Biochemist: The target is a hydrogenase maturation protease from Gammaproteobacteria: MANRTLIFGFGNMGRQDDGLGVLLATHIKHMQFLGVDVDMNYQLNAEDALKISDYDMVIFADASVAIESSFELMPLEAESCIAFSTHAMTPGSILAMAEQLYDAKPKCYVLHIRGYEWEFGAPLSAHAKENLELTKAYIEDYLLNQKQPAA

The starting binder is a nanobody: QVQLVESGGGSAQPGGSLRLSCAVSGSDIDVVFAGWFRQAPGKQRELVARIEDIDDEINYADSVKGRFTISRDNGWNTVYLQSNSLKPEDSAVYYCNVLVLSLVPGKYRFYWGQGTQVTVSS

Modelled complex:
Amino acid sequence: MANRTLIFGFGNMGRQDDGLGVLLATHIKHMQFLGVDVDMNYQLNAEDALKISDYDMVIFADASVAIESSFELMPLEAESCIAFSTHAMTPGSILAMAEQLYDAKPKCYVLHIRGYEWEFGAPLSAHAKENLELTKAYIEDYLLNQKQPAA
Amino acid sequence: QVQLVESGGGSAQPGGSLRLSCAVSGSDIDVVFAGWFRQAPGKQRELVARIEDIDDEINYADSVKGRFTISRDNGWNTVYLQSNSLKPEDSAVYYCNVLVLSLVPGKYRFYWGQGTQVTVSS
């Protein structure tokens, strides 16, 4: 049985570098890796907890200003306290809901891609374009060399 | 629901031209970008050209730069690929594709056409 991986990109394509996660996801979709599904959201919603419950591994892709490097892949921990809201949810809250509502324990990560500029209606900044290309190369290699099914 | 219908394919001589059209239909769709892909028998599907809604930013595959031009009308009702200086290696099925944002439920979705054949004689 092949492992099922979900690449889950989110962000606002209309707000410059905030589109990085969605753009990464579109790239992976085009590559058509076996055992890899792709979903793309403007923002995360509570029903996404059901979606991720069907996967062995989930990688959330998102733009970030908080990292020093071009990108980082970080393990994701479920949030210990779920704040119920009518607004956008975090990956950690989605994972917490999947665990609590569906007894699901996918291995989750967040792929942070460094962004710089956030103007409505503008294309990616030059530095964000560079970071996106580096991230594409990294994640392609990661998915091709995934060690868990080879064990 | 979004529907894409390609047209304008057919046969051409080397050095000739074809204009591909992609009719995009659906109510209240927000196109993020549109593109043309192609696939020759036994080969992987490859991006030919993409045009983004933002600033009409365009990307071309190296193999078609200077020969092909992607464009669209103001309403995203039609996306075009003007294919000039055609070569036998341009022979493929050409697919139109769009990325659409559906604000309810806030998802991005790809839609594909059925494809149109382009054949350039050797």
């Amino acid at each position: 049985m092949a492992n099922r991986t979900l690449i889950f990109g989110f962000g606002n394509m209309g707000r410059q570098d905030d589109g990085l996660g969605v753009l990464l996801a579109t790239h992976i979709k085009h590559m058509q890796f076996l055992g890899v599904d792709v979903d793309m959201n403007y923002q995360l919603n509570a029903e996404d907890a059901l979606k991720i419950s069907d996967y062995d591994m989930v990688i959330f892709a998102d733009a970030s200003v908080a990292i020093e490097s071009s990108f980082e892949l970080m393990p994701l921990e479920a949030e210990s306290c779920i704040a119920f809201s009518t607004h956008a949810m975090t990956p950690g809250s989605i994972l917490a809901m999947a665990e609590q509502l569906y007894d699901a324990k996918p291995k989750c990560y967040v792929l942070h891609i460094r962004g710089y500029e956030w103007e409505f209606g503008a294309p990616l900044s030059a530095h964000a374009k560079e970071n996106l290309e580096l991230t594409k190369a990294y994640i392609e290699d990661y998915l091709l060399n995934q060690k868990q099914p080879a064990a | 629901q979004v529907q894409l219908v390609e047209s304008g394919g057919g046969s051409a001589q080397p050095g000739g031209s074809l204009r591909l059209s992609c009719a995009v239909s659906g109510s209240d769709i927000d196109v993020v970008f549109a593109g043309w892909f192609r696939q020759a028998p036994g080969k992987q599907r490859e991006l030919v050209a993409r045009i983004e809604d933002i600033d009409d930013e365009i990307n071309y595959a190296d193999s078609v730069k200077g020969r092909f031009t992607i464009s669209r009308d103001n309403g995203w009702n039609t996306v075009y690929l003007q294919s000039n200086s055609l070569k036998p290696e341009d022979s493929a099925v050409y697919y139109c594709n769009v990325l659409v944002l559906s604000l309810v439920p806030g998802k991005y979705r790809f839609y594909w056409g059925q494809g149109t054949q382009v054949t350039v004689s050797s």

How does it sit?

Structural biologist: All structures and outcomes here are computed, not measured. Numbering runs sequentially along each chain, without an antibody scheme. CDR3 pairs backbones with target Met40 and Tyr42, tucking its Tyr108 among target Met13, Val22 and Met40. CDR1 touches target Met13 and Thr26, while CDR2 rests by the target's Pro123 loop.

Biochemist: Quick sanity check on glutamate in place of Asp55 and phenylalanine in place of Leu99: gain, loss, or wash?

Structural biologist: A predicted gain, so this becomes the working design. In CDR3, Leu99 only grazes target Thr26 and Met40, whereas the larger ring packs against both and Val22, plausibly filling a greasy gap. In CDR2, Glu55 keeps the contact with target Pro123. Some contacts go, including Glu57's salt bridge to target Lys129, and neither substitution can take sole credit.

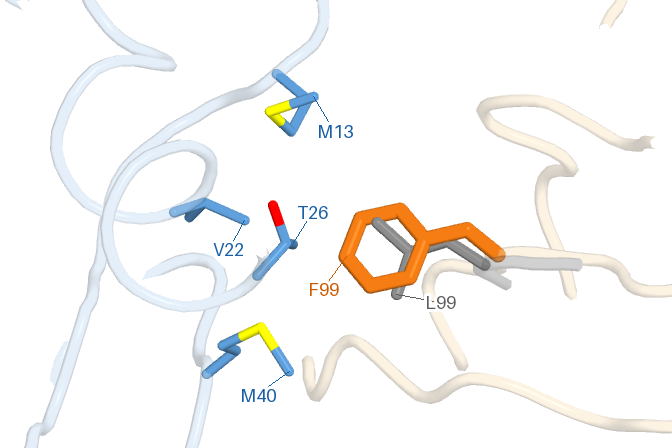
Phenylalanine in place of Leu99 near target Val22, Thr26 and Met40, with the old side chain gray, the new orange and target residues blue. Dashes in these pictures mark polar contacts in a single prediction; some don't hold up in repeat predictions, and the text doesn't count them.

Biochemist: Weaker or stronger: alanine in place of Ile54, methionine in place of Phe99 and serine in place of Lys107?

Structural biologist: Much weaker, as modelled. Ala54 no longer reaches target Gly121, and Met99 trades the ring's contacts for target Met13. Short, neutral Ser107 loses lysine's salt bridges to target Asp39 and Asp48 and its hydrogen bond to Asn41. Any of these could contribute.

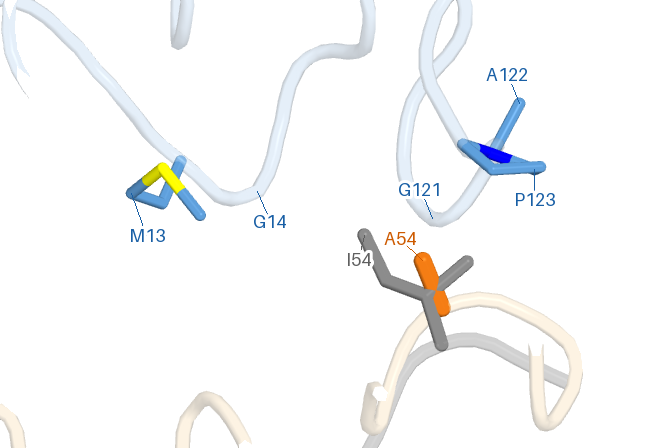
Alanine in place of Ile54, with target Gly121, Ala122 and Pro123.

Biochemist: What's the binding outcome of lysine in place of Gly106 and alanine in place of Tyr108?

Structural biologist: A large predicted reduction, with no reliable pose. In the working design, Gly106 pairs backbones with target Tyr42, and Tyr108 both packs and hydrogen-bonds to the backbone of target Gly11 and Met13. Alanine offers neither ring nor hydroxyl.

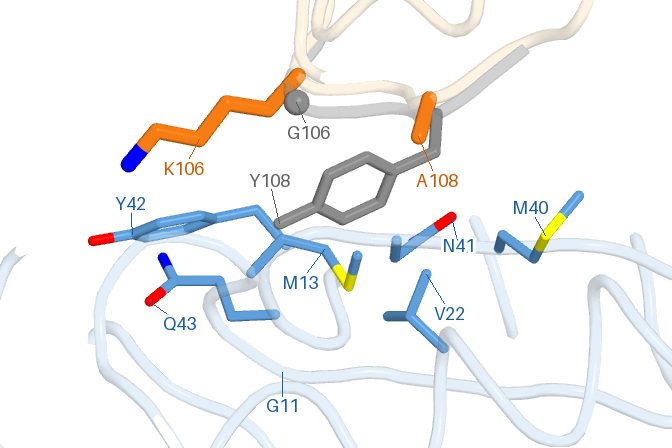
Alanine in place of Tyr108 and lysine in place of Gly106, overlaid on the earlier pose near target Met13, Met40 and Tyr42.

Biochemist: True or false: tyrosine in place of Val32, valine in place of Ile54 and aspartate in place of Phe110 strengthen binding.

Structural biologist: False; predicted binding gets weaker. Tyr32 and Val54 keep their predecessors' partners. Asp110 hydrogen-bonds to target His30 but gives up the ring's packing along the helix at target Thr26 and Lys29, probably a poor trade.

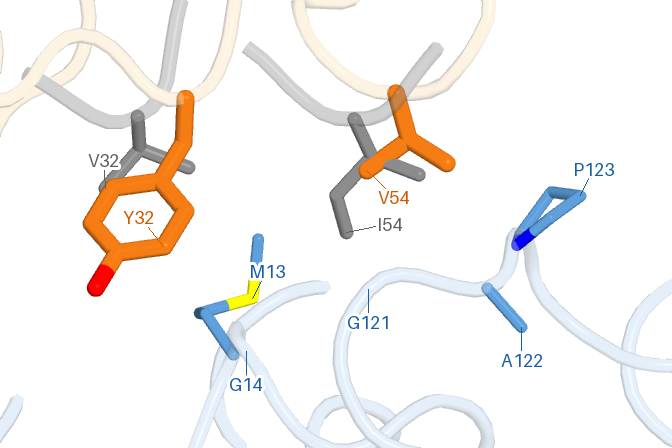
Valine in place of Ile54 and tyrosine in place of Val32, near target Met13 and Pro123.

Biochemist: Classify tyrosine in place of Val32 with glutamate in place of Phe99: enhancing, neutral, or detrimental?

Structural biologist: Strongly detrimental in the prediction, and the binder's position becomes uncertain. I suspect the carboxylate, which would replace a ring beside nonpolar target Val22 and Met40.

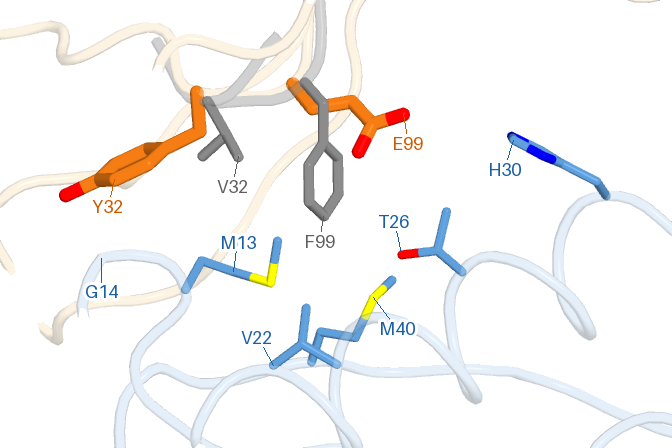
Glutamate in place of Phe99 and tyrosine in place of Val32, near target Met13, Val22 and Met40.

Biochemist: Are tyrosine in place of Val32, asparagine in place of Glu52 and valine in place of Ile54 harmful or helpful?

Structural biologist: Helpful, by the prediction, and this is the new working design. Tyr32 adds target Gly14 to its Met13 contact. CDR2 resettles: Val54 leaves the target's Gly121 to Pro123 stretch, packs against Met13 and Leu23, and pairs backbones with Leu124. Glu55 moves to target Leu23 and Lys129. Asn52 only brushes target Leu23, where glutamate had no steady partner. Tyr32 and Val54 produced no such shift alongside Asp110, so their effect seems to depend on context.

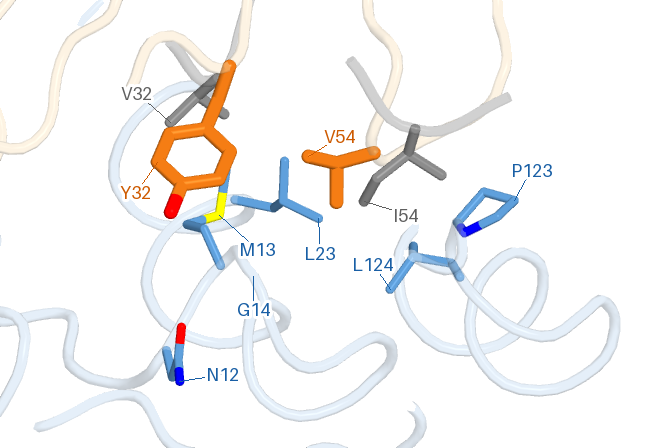
Valine in place of Ile54 and tyrosine in place of Val32, with the old binder overlaid on the new pose near target Met13, Leu23 and Leu124.

Biochemist: Gain, loss, or wash with isoleucine in place of Asp53, lysine in place of Tyr108 and tyrosine in place of Phe110?

Structural biologist: A heavy predicted loss, without a trustworthy pose. Asp53 merely skims target Pro123, and tyrosine preserves the ring at 110. The likeliest cause is Lys108, which puts a charge where a ring sat among target Met13, Val22 and Met40.

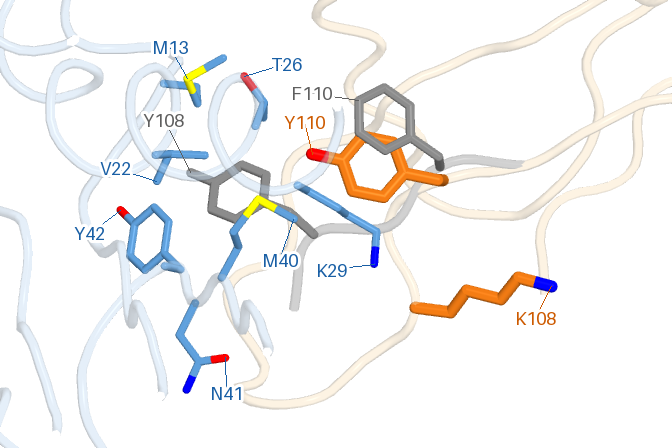
Lysine in place of Tyr108 and tyrosine in place of Phe110, overlaid on the earlier pose near target Met13, Thr26 and Met40.

Biochemist: Weaker or stronger: methionine in place of Tyr32, aspartate in place of Glu57 and arginine in place of Lys107?

Structural biologist: Predicted far weaker, with no dependable placement. Both charges are conserved, but reach and shape may matter for Glu57's salt bridge to target Lys129 and Lys107's to target Asp39. The ring beside target Gly14 also goes, so the cause is unresolved.

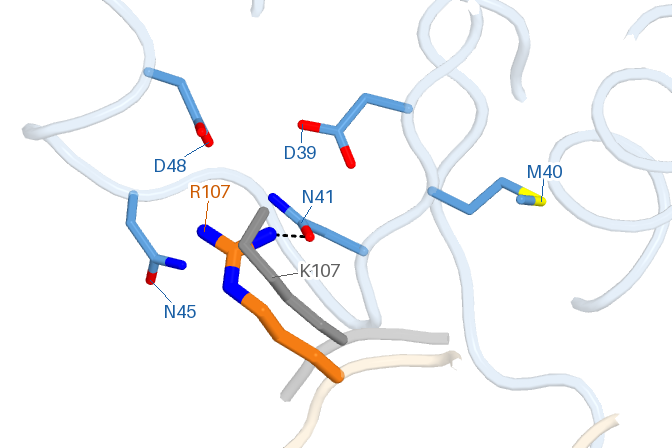
Arginine in place of Lys107, near target Asp39, Asn41 and Asp48.

Biochemist: What's the outcome of leucine in place of Phe99 and isoleucine in place of Tyr108?

Structural biologist: A steep reduction in predicted binding, and no convincing pose. Both rings pack against target Met13, Val22 and Met40. The replacements remain hydrophobic but are smaller, and isoleucine lacks tyrosine's hydroxyl, suggesting that greasiness alone is insufficient.

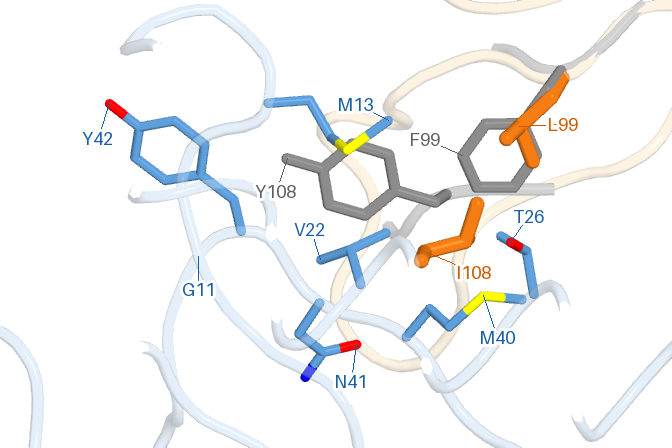
Isoleucine in place of Tyr108 and leucine in place of Phe99, overlaid on the earlier pose near target Met13, Val22 and Met40.

Biochemist: True or false: isoleucine in place of Phe33 and glutamate in place of Phe99 strengthen binding.

Structural biologist: False; modelled binding is much weaker. Both rings rest on target Met13 and Thr26, while their replacements only graze the helix. Phe110 also loses target Thr26, and Tyr108 loses target Tyr42, as though the whole patch loosens.

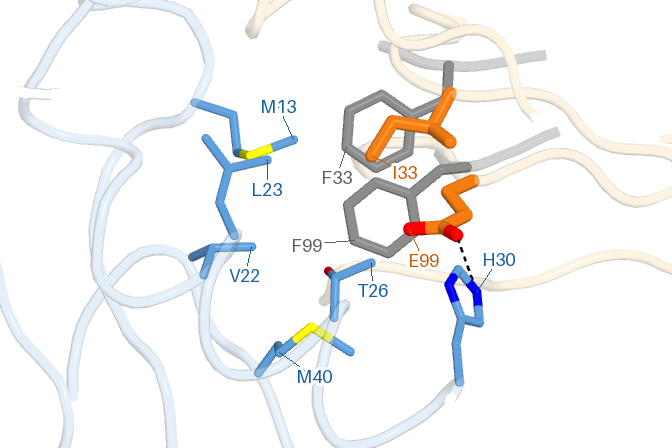
Glutamate in place of Phe99 and isoleucine in place of Phe33, near target Met13, Val22 and Thr26.

Biochemist: Enhancing, neutral, or detrimental: arginine in place of Tyr32 and isoleucine in place of Tyr108?

Structural biologist: Severely detrimental, as computed, with no well-defined pose. Two rings leave target Met13, and the hydroxyl at 108 goes too. Every mutant lacking Tyr108 so far fails to dock convincingly, though each carries other changes.

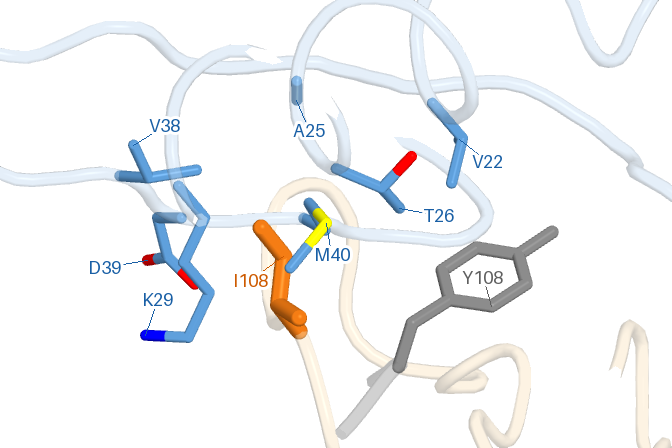
Isoleucine in place of Tyr108, overlaid on the earlier pose near target Val22, Thr26 and Met40.

Biochemist: Are phenylalanine in place of Val54 and threonine in place of Phe110 harmful or helpful?

Structural biologist: Very harmful, the prediction says. Phe54 keeps valine's contacts and adds packing on target Gln16 and Leu124. Thr110, however, finds no steady partner. As with aspartate there, losing the ring against target Thr26 and Lys29 looks costly.

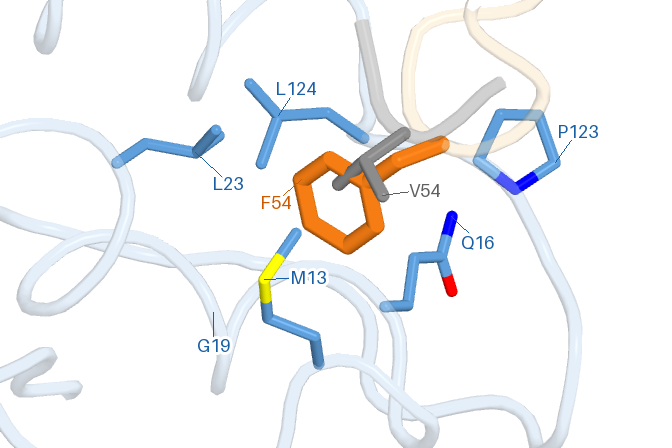
Phenylalanine in place of Val54, near target Met13, Gln16, Leu23 and Leu124.

Biochemist: Quick check on valine in place of Tyr32 and isoleucine in place of Phe33: gain, loss, or wash?

Structural biologist: A large predicted loss. Val32 keeps target Met13 but misses Gly14, while Ile33 loses target Thr26 and scarcely reaches Met13. These short, branched side chains probably cover too little surface.

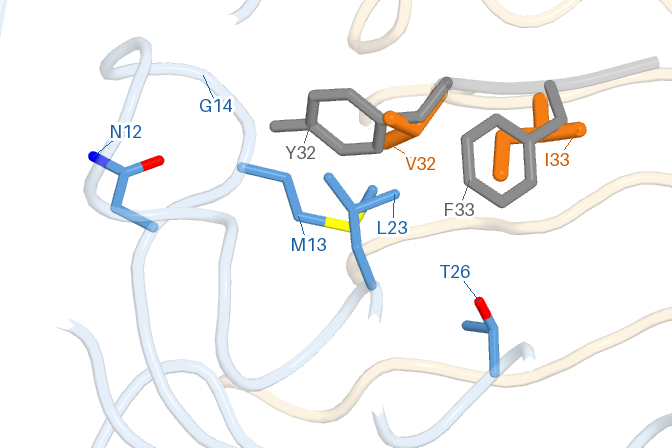
Valine in place of Tyr32 and isoleucine in place of Phe33, near target Met13, Gly14 and Thr26.

Biochemist: Weaker or stronger: arginine in place of Leu101 and serine in place of Gly106?

Structural biologist: Much weaker in the model. Arg101 still packs against target Tyr42, but Ser106 loses the backbone hydrogen bond to it, and Tyr108 loses its own to target Met40. The loop may need a backbone shape that glycine adopts most easily.

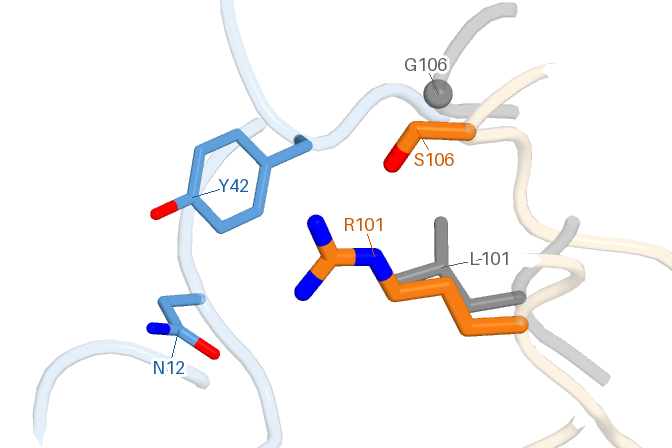
Arginine in place of Leu101 and serine in place of Gly106, near target Asn12 and Tyr42.

Biochemist: What's the binding outcome of methionine in place of Leu101 and asparagine in place of Gly106?

Structural biologist: A sharp predicted reduction. Met101 only brushes target Tyr42, and the same backbone bonds disappear. Lys107 swaps its hydrogen bond to target Asn41 for one to the Met40 backbone, consistent with a displaced loop.

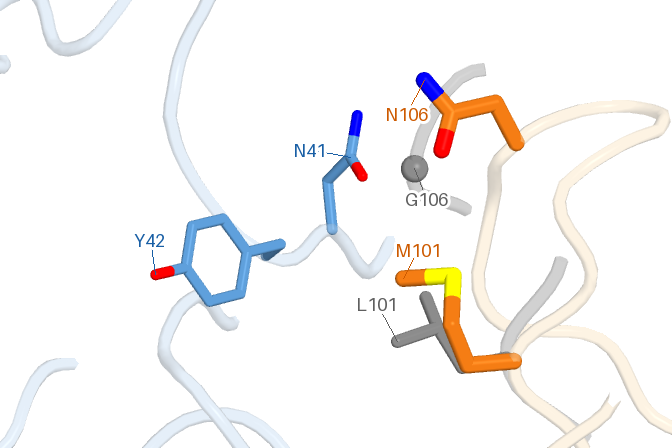
Methionine in place of Leu101 and asparagine in place of Gly106, near target Asn41 and Tyr42.

Biochemist: True or false: aspartate in place of Asn52, serine in place of Asp56 and serine in place of Gly106 strengthen binding.

Structural biologist: False; predicted binding falls a long way. Position 52 still skims target Leu23, and Ser56 loosens the contact with target Pro123. Glu55 gains a salt bridge to target Lys129, but the backbone bond to target Tyr42 breaks again, here with Leu101 intact, which points toward the missing glycine.

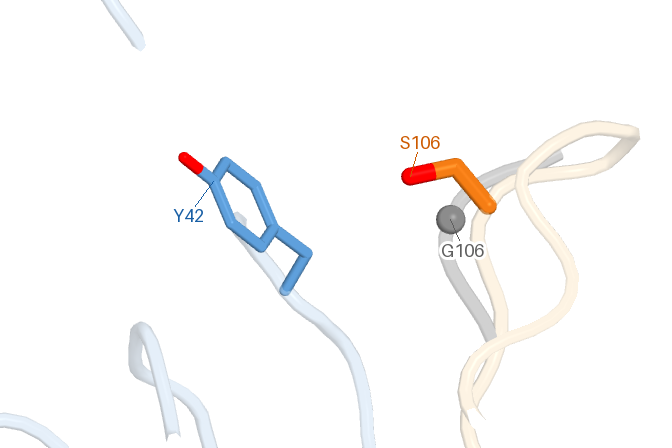
Serine in place of Gly106, beside target Tyr42.

Biochemist: Which design comes out best?

Structural biologist: The working design carrying Tyr32, Asn52, Val54, Glu55 and Phe99, predicted to bind far better than the start, with a confidently modelled interface: QVQLVESGGGSAQPGGSLRLSCAVSGSDIDVYFAGWFRQAPGKQRELVARINDVEDEINYADSVKGRFTISRDNGWNTVYLQSNSLKPEDSAVYYCNVFVLSLVPGKYRFYWGQGTQVTVSS

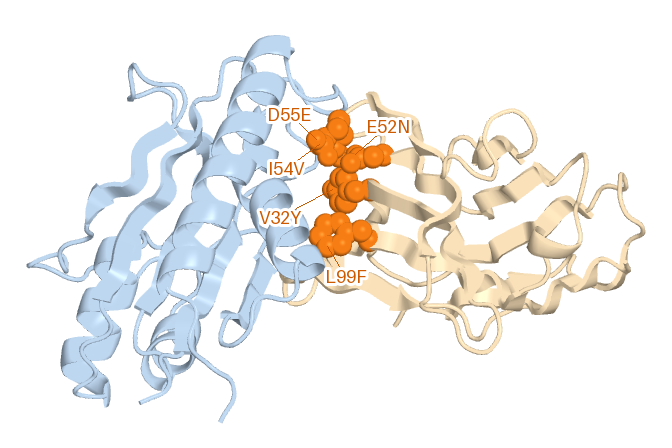
The final complex, with the target pale blue, the binder pale orange and side chains that differ from the start as orange spheres.

Biochemist: So what does this target want?

Structural biologist: Substitutions always come in groups here, so individual preferences are inferred. The predictions favor aromatic cover over target Met13, Val22, Thr26 and Met40, supplied by binder Tyr32, Phe33, Phe99, Phe110 and Tyr108, whose hydroxyl also reaches target backbone. They favor Gly106 for backbone pairing with target Tyr42, Leu101 against that ring, and a compact hydrophobic Val54 near target Leu23 and Leu124. Around the rim, they favor long charged side chains: Lys107 for target Asp39, Glu57 for target Lys129 and Glu55 for target Lys136. They disfavor shrinking the rings, putting charges at 99, 108 or 110, and adding a side chain at 106.